# Mutations in a minibinder for a biotin carboxyl carrier protein

The target is the acetyl-CoA carboxylase biotin carboxyl carrier protein of Klebsiella pneumoniae.

Target sequence: VLIRNMTYAAPEATDVAGDGKIRAPMDGAVVNILVNEGDQVVKGQTLLILEAMKIQQQIKSELDGVVAEILGQQGQQVKKRQMLFSIQI

Starting binder: SLKRLLIMIRGGAVNFLRKNIGSPEDARQAWKKYEKLAKSPRSAIRVGRRFGKKIFKIVLKKTGDKKLARQFNREYRKHLRKLRRALQ

In silico complex, binder last:
């Protein structure tokens, strides 16, 4: 059990360069941006609030890392799949 | 990681320009020629200081606001000191 936990935190989760691109899951408006470039973030941390169809939705980091670029702007209308963040592992 | 450190060094200026001037791209554009000069964590801090002097000039030129430029200098130097301490 303990060996699995230590083994399963293996470096393969960190072998991605340029990965960690966070994209809008749907068309919507950026309500808030909750992080700064250079901030350390963890998987599941909310980065941005998106409003779509009058429902606010939390956009979260998919991995641990550092916010490399913030490509969305507060008030911006964004399209599905539009890149909002780049996270450096 | 040198790559993470460089992102953090750049971020201090990008974040300031976004918040106070609305032009984070000026810092990103200026950073391009400084990023490649850093070969180690210590050299990255030195490069960051040079980059900060460039951003100070950009702030002053774009706004004419000496107080804002001096505020940048204070905050950014503090930012770099924190990053340097984290290396030790």
């Amino acid at each position: 059990v303990l060996i699995r936990n230590m083994t399963y935190a293996a470096p393969e989760a960190t072998d991605v360069a340029g990965d960690g691109k966070i994209r809008a899951p749907m068309d919507g408006a950026v309500v808030n941006i909750l992080v700064n470039e250079g901030d350390q973030v963890v998987k599941g941390q909310t980065l941005l609030i998106l409003e779509a169809m009058k429902i606010q939705q939390q956009i979260k980091s998919e991995l641990d890392g550092v916010v490399a670029e913030i490509l969305g702007q507060q008030g911006q209308q964004v399209k599905k799949r539009q890149m909002l963040f780049s996270i450096q592992i | 990681s040198l790559k993470r450190l460089l992102i953090m060094i750049r971020g201090g200026a990008v974040n300031f320009l976004r918040k106070n001037i609305g032009s984070p791209e000026d810092a990103r554009q200026a950073w391009k020629k400084y990023e490649k000069l850093a070969k180690s964590p210590r050299s990255a801090i030195r490069v960051g200081r040079r980059f900060g002097k460039k951003i100070f000039k950009i702030v002053l030129k774009k706004t004419g606001d000496k107080k804002l430029a001096r505020q940048f200098n204070r905050e950014y130097r503090k930012h770099l000191r924190k990053l340097r301490r984290a290396l030790q």

Every structure and binding change here comes from computer prediction, not from experiment.

Design 1. We put tyrosine in place of the binder's Lys3, which lies in helix 1 and hydrogen bonds to the target's Gln88. The result is expected to be a weaker binder than the starting design, which remains our baseline. The model cannot place this variant reliably, so its contacts offer no explanation.

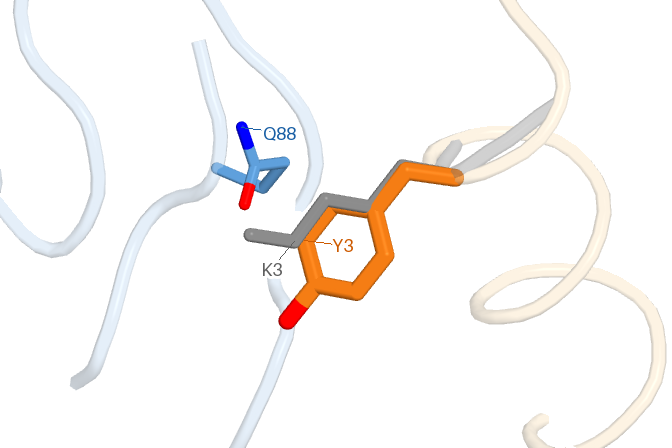
Tyrosine in place of Lys3 near Gln88, overlaid on the baseline pose, with the old side chain gray, the new one orange and target residues blue. These views use one predicted model apiece and draw its polar contacts as dashes; the text follows the consensus of the predictions, so the two can differ.

Design 2. Here we have phenylalanine in place of Arg10 and glutamine in place of Arg28, in helix 2. Both arginines form salt bridges with the target's Glu37, and Arg10 also hydrogen bonds to its Ala68 backbone. The modelled interaction gets much weaker, with no dependable pose. Removing positive charge around Glu37 is a plausible cause, though we cannot separate the mutations.

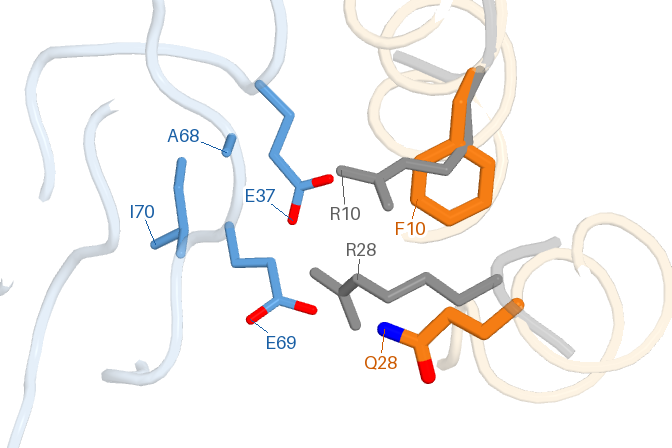
The mutations at 10 and 28, overlaid on the baseline pose, near target Glu37, Ala68, Glu69 and Ile70.

Design 3. We try leucine in place of Arg4 and histidine in place of Arg18, both in helix 1. On the target, Arg4 touches Val66 and hydrogen bonds to the Ile89 backbone, while Arg18 hydrogen bonds to Asn36. The pair is computed to be strongly unfavorable. The binder's placement becomes uncertain, and either mutation could be responsible.

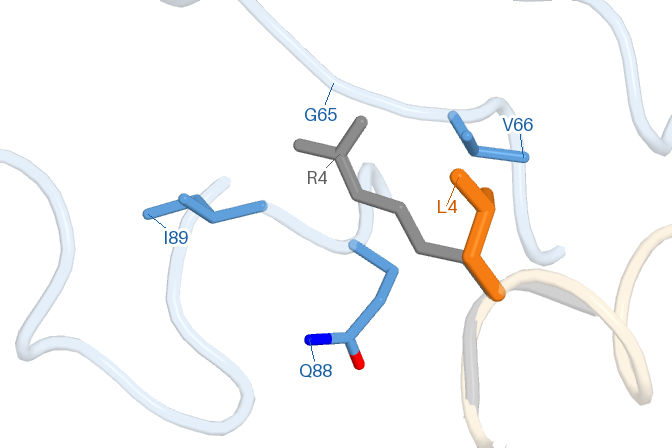
Leucine in place of Arg4, overlaid on the baseline pose, near target Val66, Gln88 and Ile89.

Design 4. Now we put isoleucine in place of Arg4, the neighbor of the target's Val66 and Ile89. This is predicted to improve binding and becomes the baseline. Ile4 gives up the backbone hydrogen bond but rests against Val66 and Gln88. Elsewhere, the binder's Lys19 gains a hydrogen bond to Asn36, and its Met8 leaves Gln40. A branched hydrocarbon probably suits the nonpolar Val66 better than a long, charged side chain.

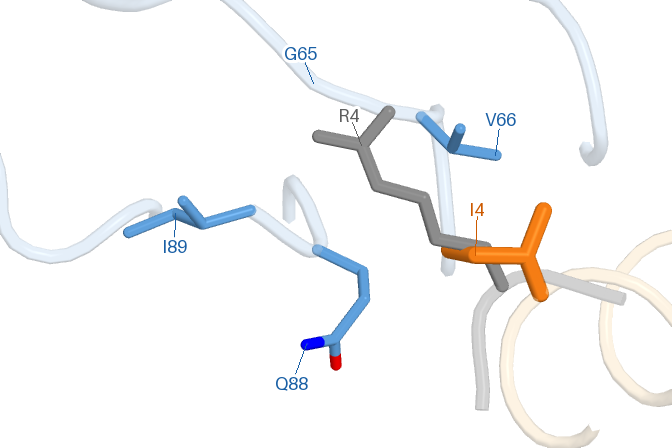
Isoleucine in place of Arg4, near target Val66, Gln88 and Ile89.

Design 5. We put leucine in place of Arg18, which hydrogen bonds to Asn36 in a target loop. The design ranks far worse, and the model finds no convincing pose. Leucine's side chain cannot donate that bond, which may be why.

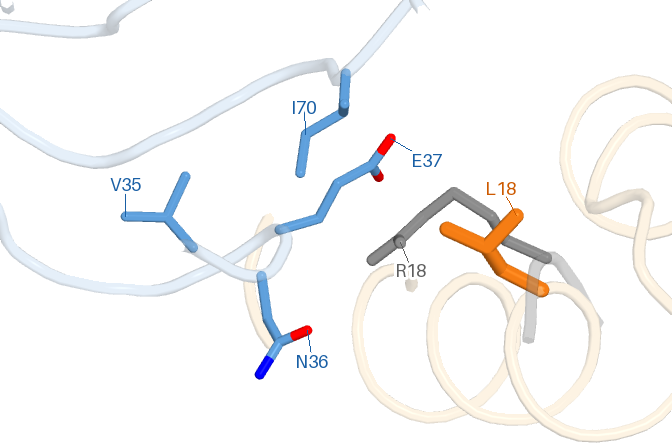
Leucine in place of Arg18, near target Val35, Asn36, Glu37 and Ile70.

Design 6. Next comes phenylalanine in place of Arg28, which pairs with the target's Glu37 and hydrogen bonds to its Ile70 backbone. This is predicted to impair binding severely. The ring merely leans against Glu37, and the binder's Arg18 and Lys19 both lose their bonds to Asn36. Arginine's charge and hydrogen bonding may therefore steady the neighboring contacts too.

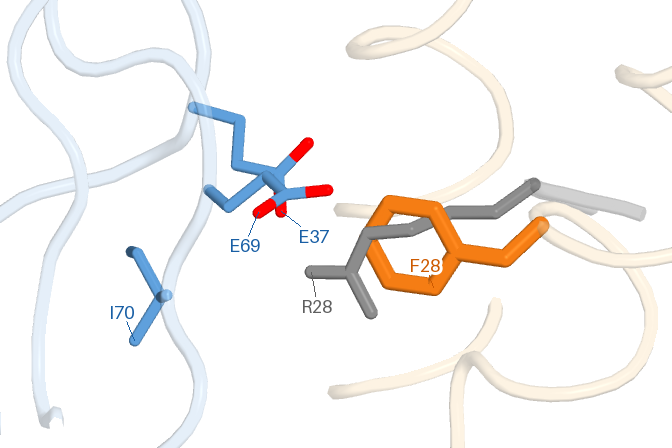
Phenylalanine in place of Arg28, near target Glu37, Glu69 and Ile70.

Design 7. We put methionine in place of Leu2 in helix 1 and lysine in place of the binder's Leu37 in helix 2. Neither leucine has a consistent contact with the target. The variant is expected to be a stronger binder, and both mutations enter the baseline. The new residues also make no lasting contact, so the interface does not tell us why, or which one matters.

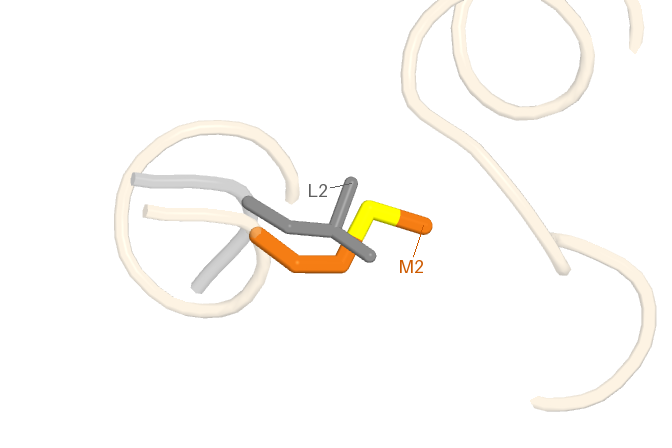
Methionine in place of Leu2, with no target residue close enough to draw.

Design 8. Here we have serine in place of Gly11 in helix 1 and methionine in place of Gly22 in a loop. The glycines only graze the target, at Glu37 and Gln73 respectively. The design ranks about the same, and we keep the baseline. Ser11 meets Glu37, while Met22 finds no regular partner. The binder's Arg28 gains contact with Glu69, but its Lys19 loses the Asn36 bond, so gains and losses may cancel.

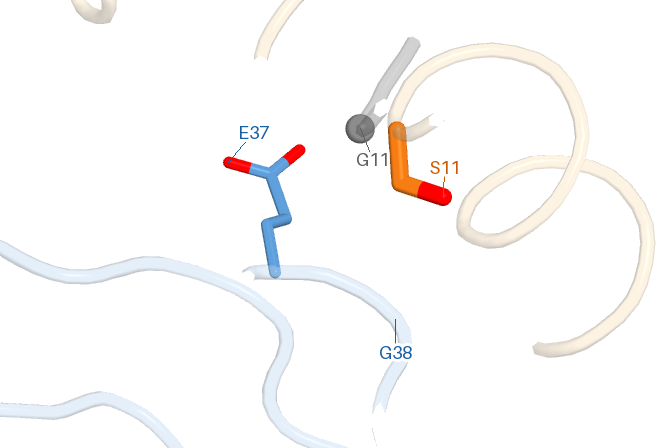
Serine in place of Gly11, near target Glu37 and Gly38.

Design 9. We put threonine in place of Val14, a helix 1 residue lying against the target's Glu37. The modelled interaction gets stronger, and this becomes the baseline. Thr14 hydrogen bonds to Glu37. Swapping a methyl for a hydroxyl preserves valine's shape, and likely gives the acidic residue a partner without crowding it.

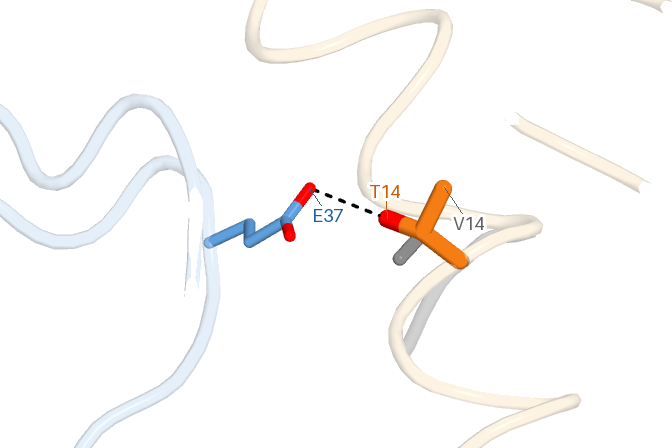
Threonine in place of Val14, beside target Glu37.

Design 10. We try glutamine in place of Lys3, which in this baseline simply rests against the target's Gln88. Predicted binding is essentially unchanged, so lysine stays. Gln3 keeps the contact and adds a hydrogen bond, which seems to be worth little here.

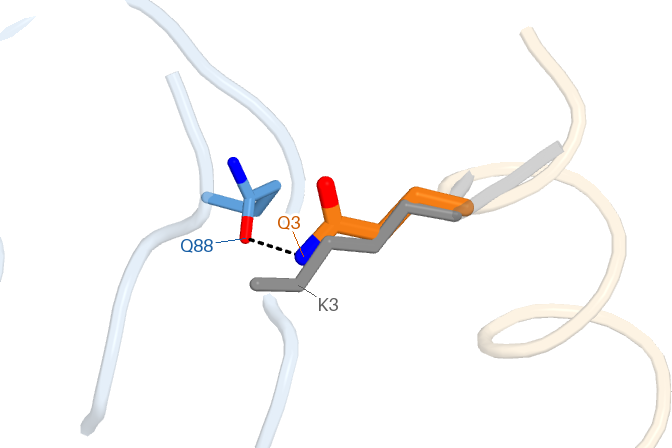
Glutamine in place of Lys3, beside target Gln88.

Design 11. We put alanine in place of Arg18, which now touches the target's Ile70 as well as bonding to Asn36. The mutation is computed to be highly unfavorable, and the pose becomes unreliable. A lone methyl presumably reaches neither partner.

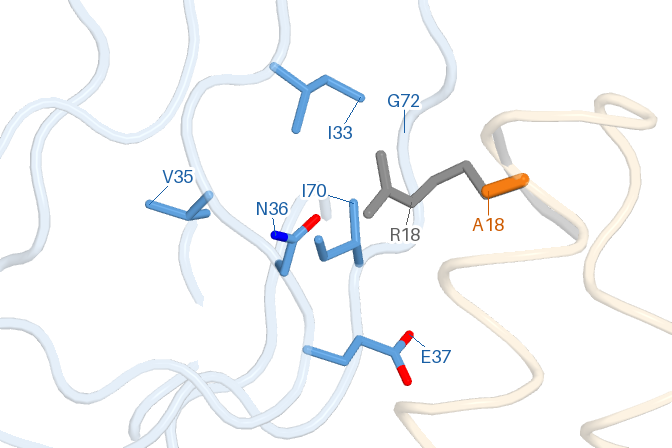
Alanine in place of Arg18, overlaid on the baseline pose, near target Asn36, Glu37 and Ile70.

Design 12. Next is valine in place of Ile4, which sits against the target's Val66 and Gln88. It ranks about level with the baseline, and we retain isoleucine. Val4 keeps only Val66, suggesting that this nonpolar contact is the one that counts.

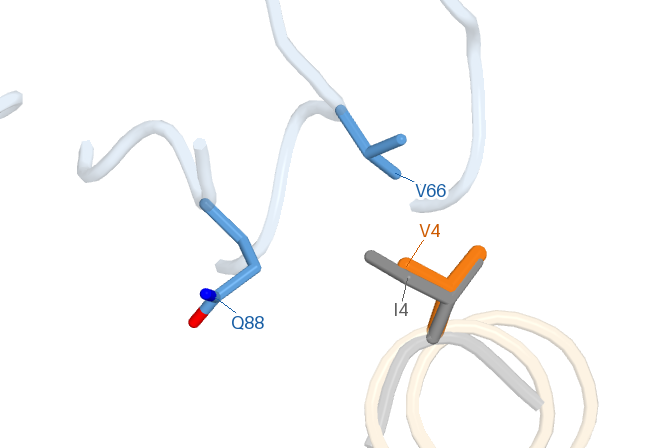
Valine in place of Ile4, near target Val66 and Gln88.

Design 13. We put phenylalanine in place of Lys3, next to the target's Gln88. The change is computed to be neutral and is not adopted. Phe3 also lies against Gln88, so charge appears dispensable here. The contacts do not explain why the similar tyrosine fared worse, although it was tried on an earlier baseline.

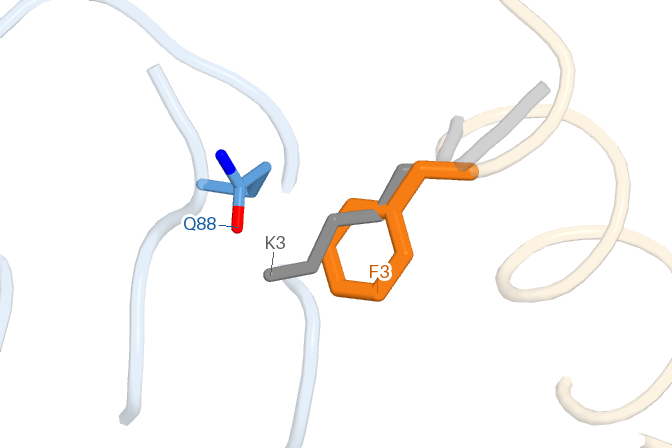
Phenylalanine in place of Lys3, beside target Gln88.

Design 14. We combine aspartate in place of Ile7, in helix 1, with glutamine in place of Arg28. Ile7 covers the target's Ala68 and Gln88, while Arg28 now forms salt bridges with Glu37 and Glu69 and bonds to the Ile70 backbone. We expect a much weaker binder, and the model settles on no trustworthy pose. Burying a charge against Ala68 or losing the salt bridges could each explain it.

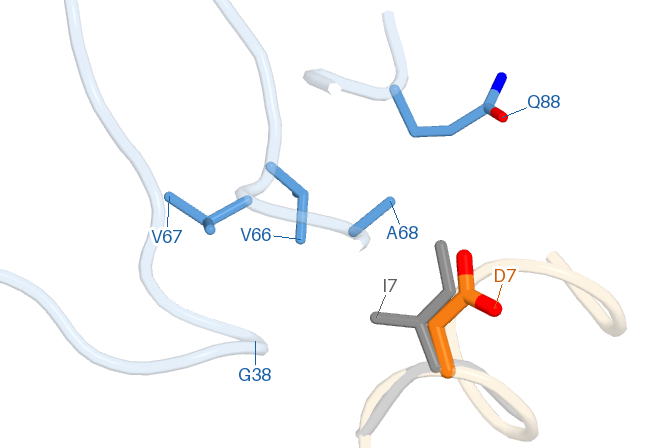
Aspartate in place of Ile7, overlaid on the baseline pose, near target Val66, Ala68 and Gln88.

Design 15. Here we have serine in place of Thr14 and glutamine in place of Arg28. Both original residues engage the target's Glu37, and Arg28 also reaches Glu69 and Ile70. The pair is predicted to impair binding greatly. Both replacements hydrogen bond to Glu37, but the salt bridges and the Ile70 bond disappear. That points toward position 28, although serine's share is unknown.

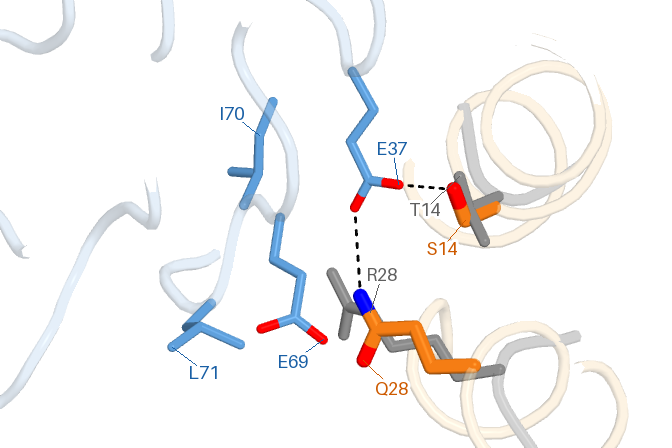
The mutations at 14 and 28, near target Glu37, Glu69 and Ile70.

Design 16. We put glutamate in place of Arg18 and glutamine in place of Arg28. Together these arginines hold the target's Asn36, Glu37, Glu69 and Ile70. The design ranks far worse, with no well-defined pose. The pair removes positive charge and brings negative charge toward an acidic surface, and either could hurt.

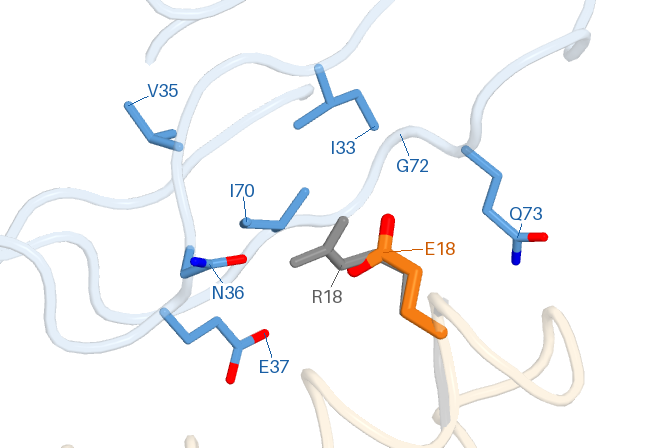
Glutamate in place of Arg18, overlaid on the baseline pose, near target Asn36, Glu37 and Ile70.

Design 17. We try histidine in place of Arg28, the partner of the target's Glu37, Glu69 and Ile70. The modelled interaction gets weaker. His28 hydrogen bonds to Glu37 and touches Glu69, but loses the salt bridges and the backbone bond. Shorter and mostly uncharged, histidine seems only a partial substitute.

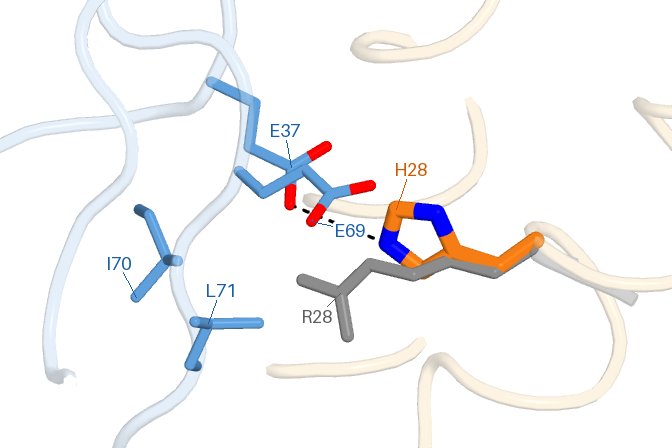
Histidine in place of Arg28, near target Glu37, Glu69 and Ile70.

Design 18. We combine lysine in place of Gly11, which brushes the target's Glu37, with glutamine in place of Arg18, which contacts Asn36 and Ile70. This is computed to be very unfavorable, and the binder cannot be placed with any certainty. Losing Arg18 could be enough, but lysine might also crowd the interface.

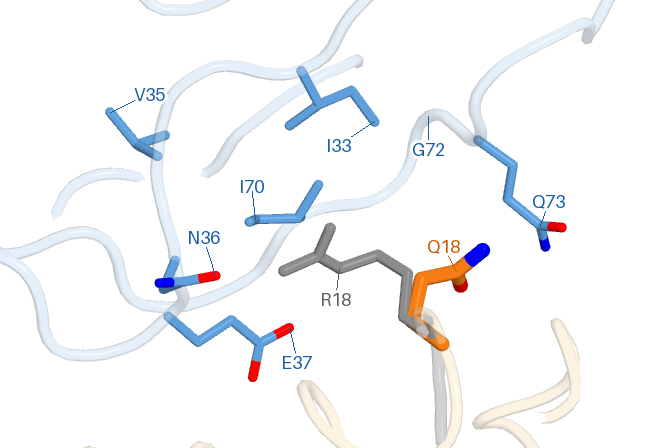
Glutamine in place of Arg18, overlaid on the baseline pose, near target Asn36, Glu37 and Ile70.

Design 19. We put serine in place of Asn15, in helix 1, which lies against the target's Asn36 and Glu37 and hydrogen bonds to the Glu37 backbone. This is expected to be a far weaker binder. Ser15 touches only Asn36, and a new bond from the binder's Arg18 to the Val35 backbone does not compensate. Serine is probably too short to do asparagine's job.

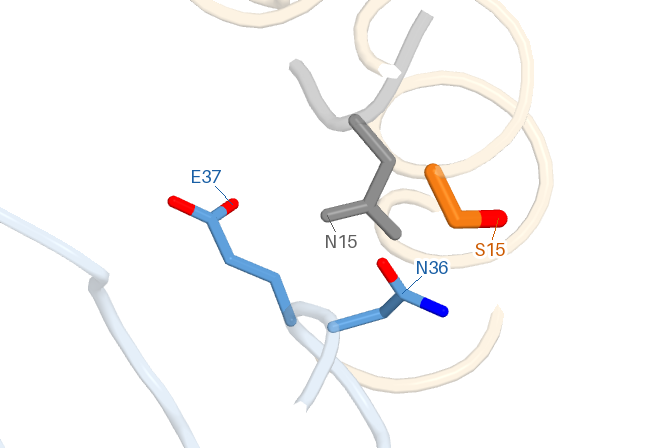
Serine in place of Asn15, near target Asn36 and Glu37.

The best overall is design 9, which carries Met2, Ile4, Thr14 and Lys37. It ranks far better than the start, and its interface is predicted with confidence.

Final binder: SMKILLIMIRGGATNFLRKNIGSPEDARQAWKKYEKKAKSPRSAIRVGRRFGKKIFKIVLKKTGDKKLARQFNREYRKHLRKLRRALQ

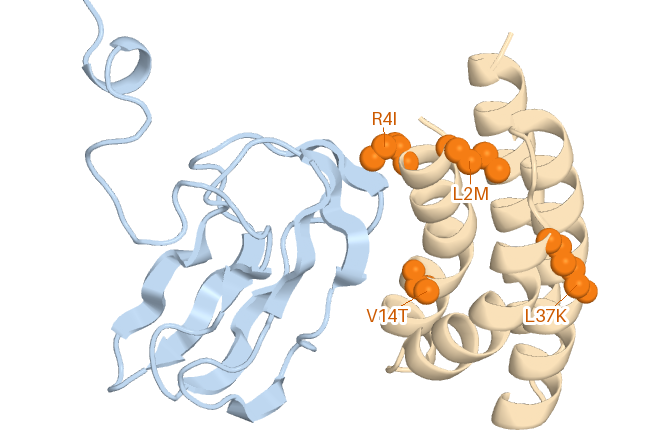
The final complex, with the target pale blue, the binder pale orange and the mutated side chains as orange spheres.

So what does this target want? The predictions favor hydrogen bond donors and positive charge around its Asn36, Glu37 and Glu69. On the binder, that means arginine at 28 for the glutamates and the Ile70 backbone, arginine at 18 for Asn36 and Ile70, asparagine at 15 for the Glu37 backbone, and threonine's hydroxyl at 14 for Glu37. Arg10 and Lys19 join this network, though neither was mutated alone.

Along the target's strands, the predictions favor nonpolar contact, with isoleucine or valine at binder position 4 against Val66. Ile7 covers Ala68, but its role was never isolated. Position 3 accepts lysine, glutamine or phenylalanine, while tyrosine ranked worse. Above all, the predictions argue against shortening Asn15 or replacing Arg18 or Arg28 with the uncharged or acidic side chains tried here.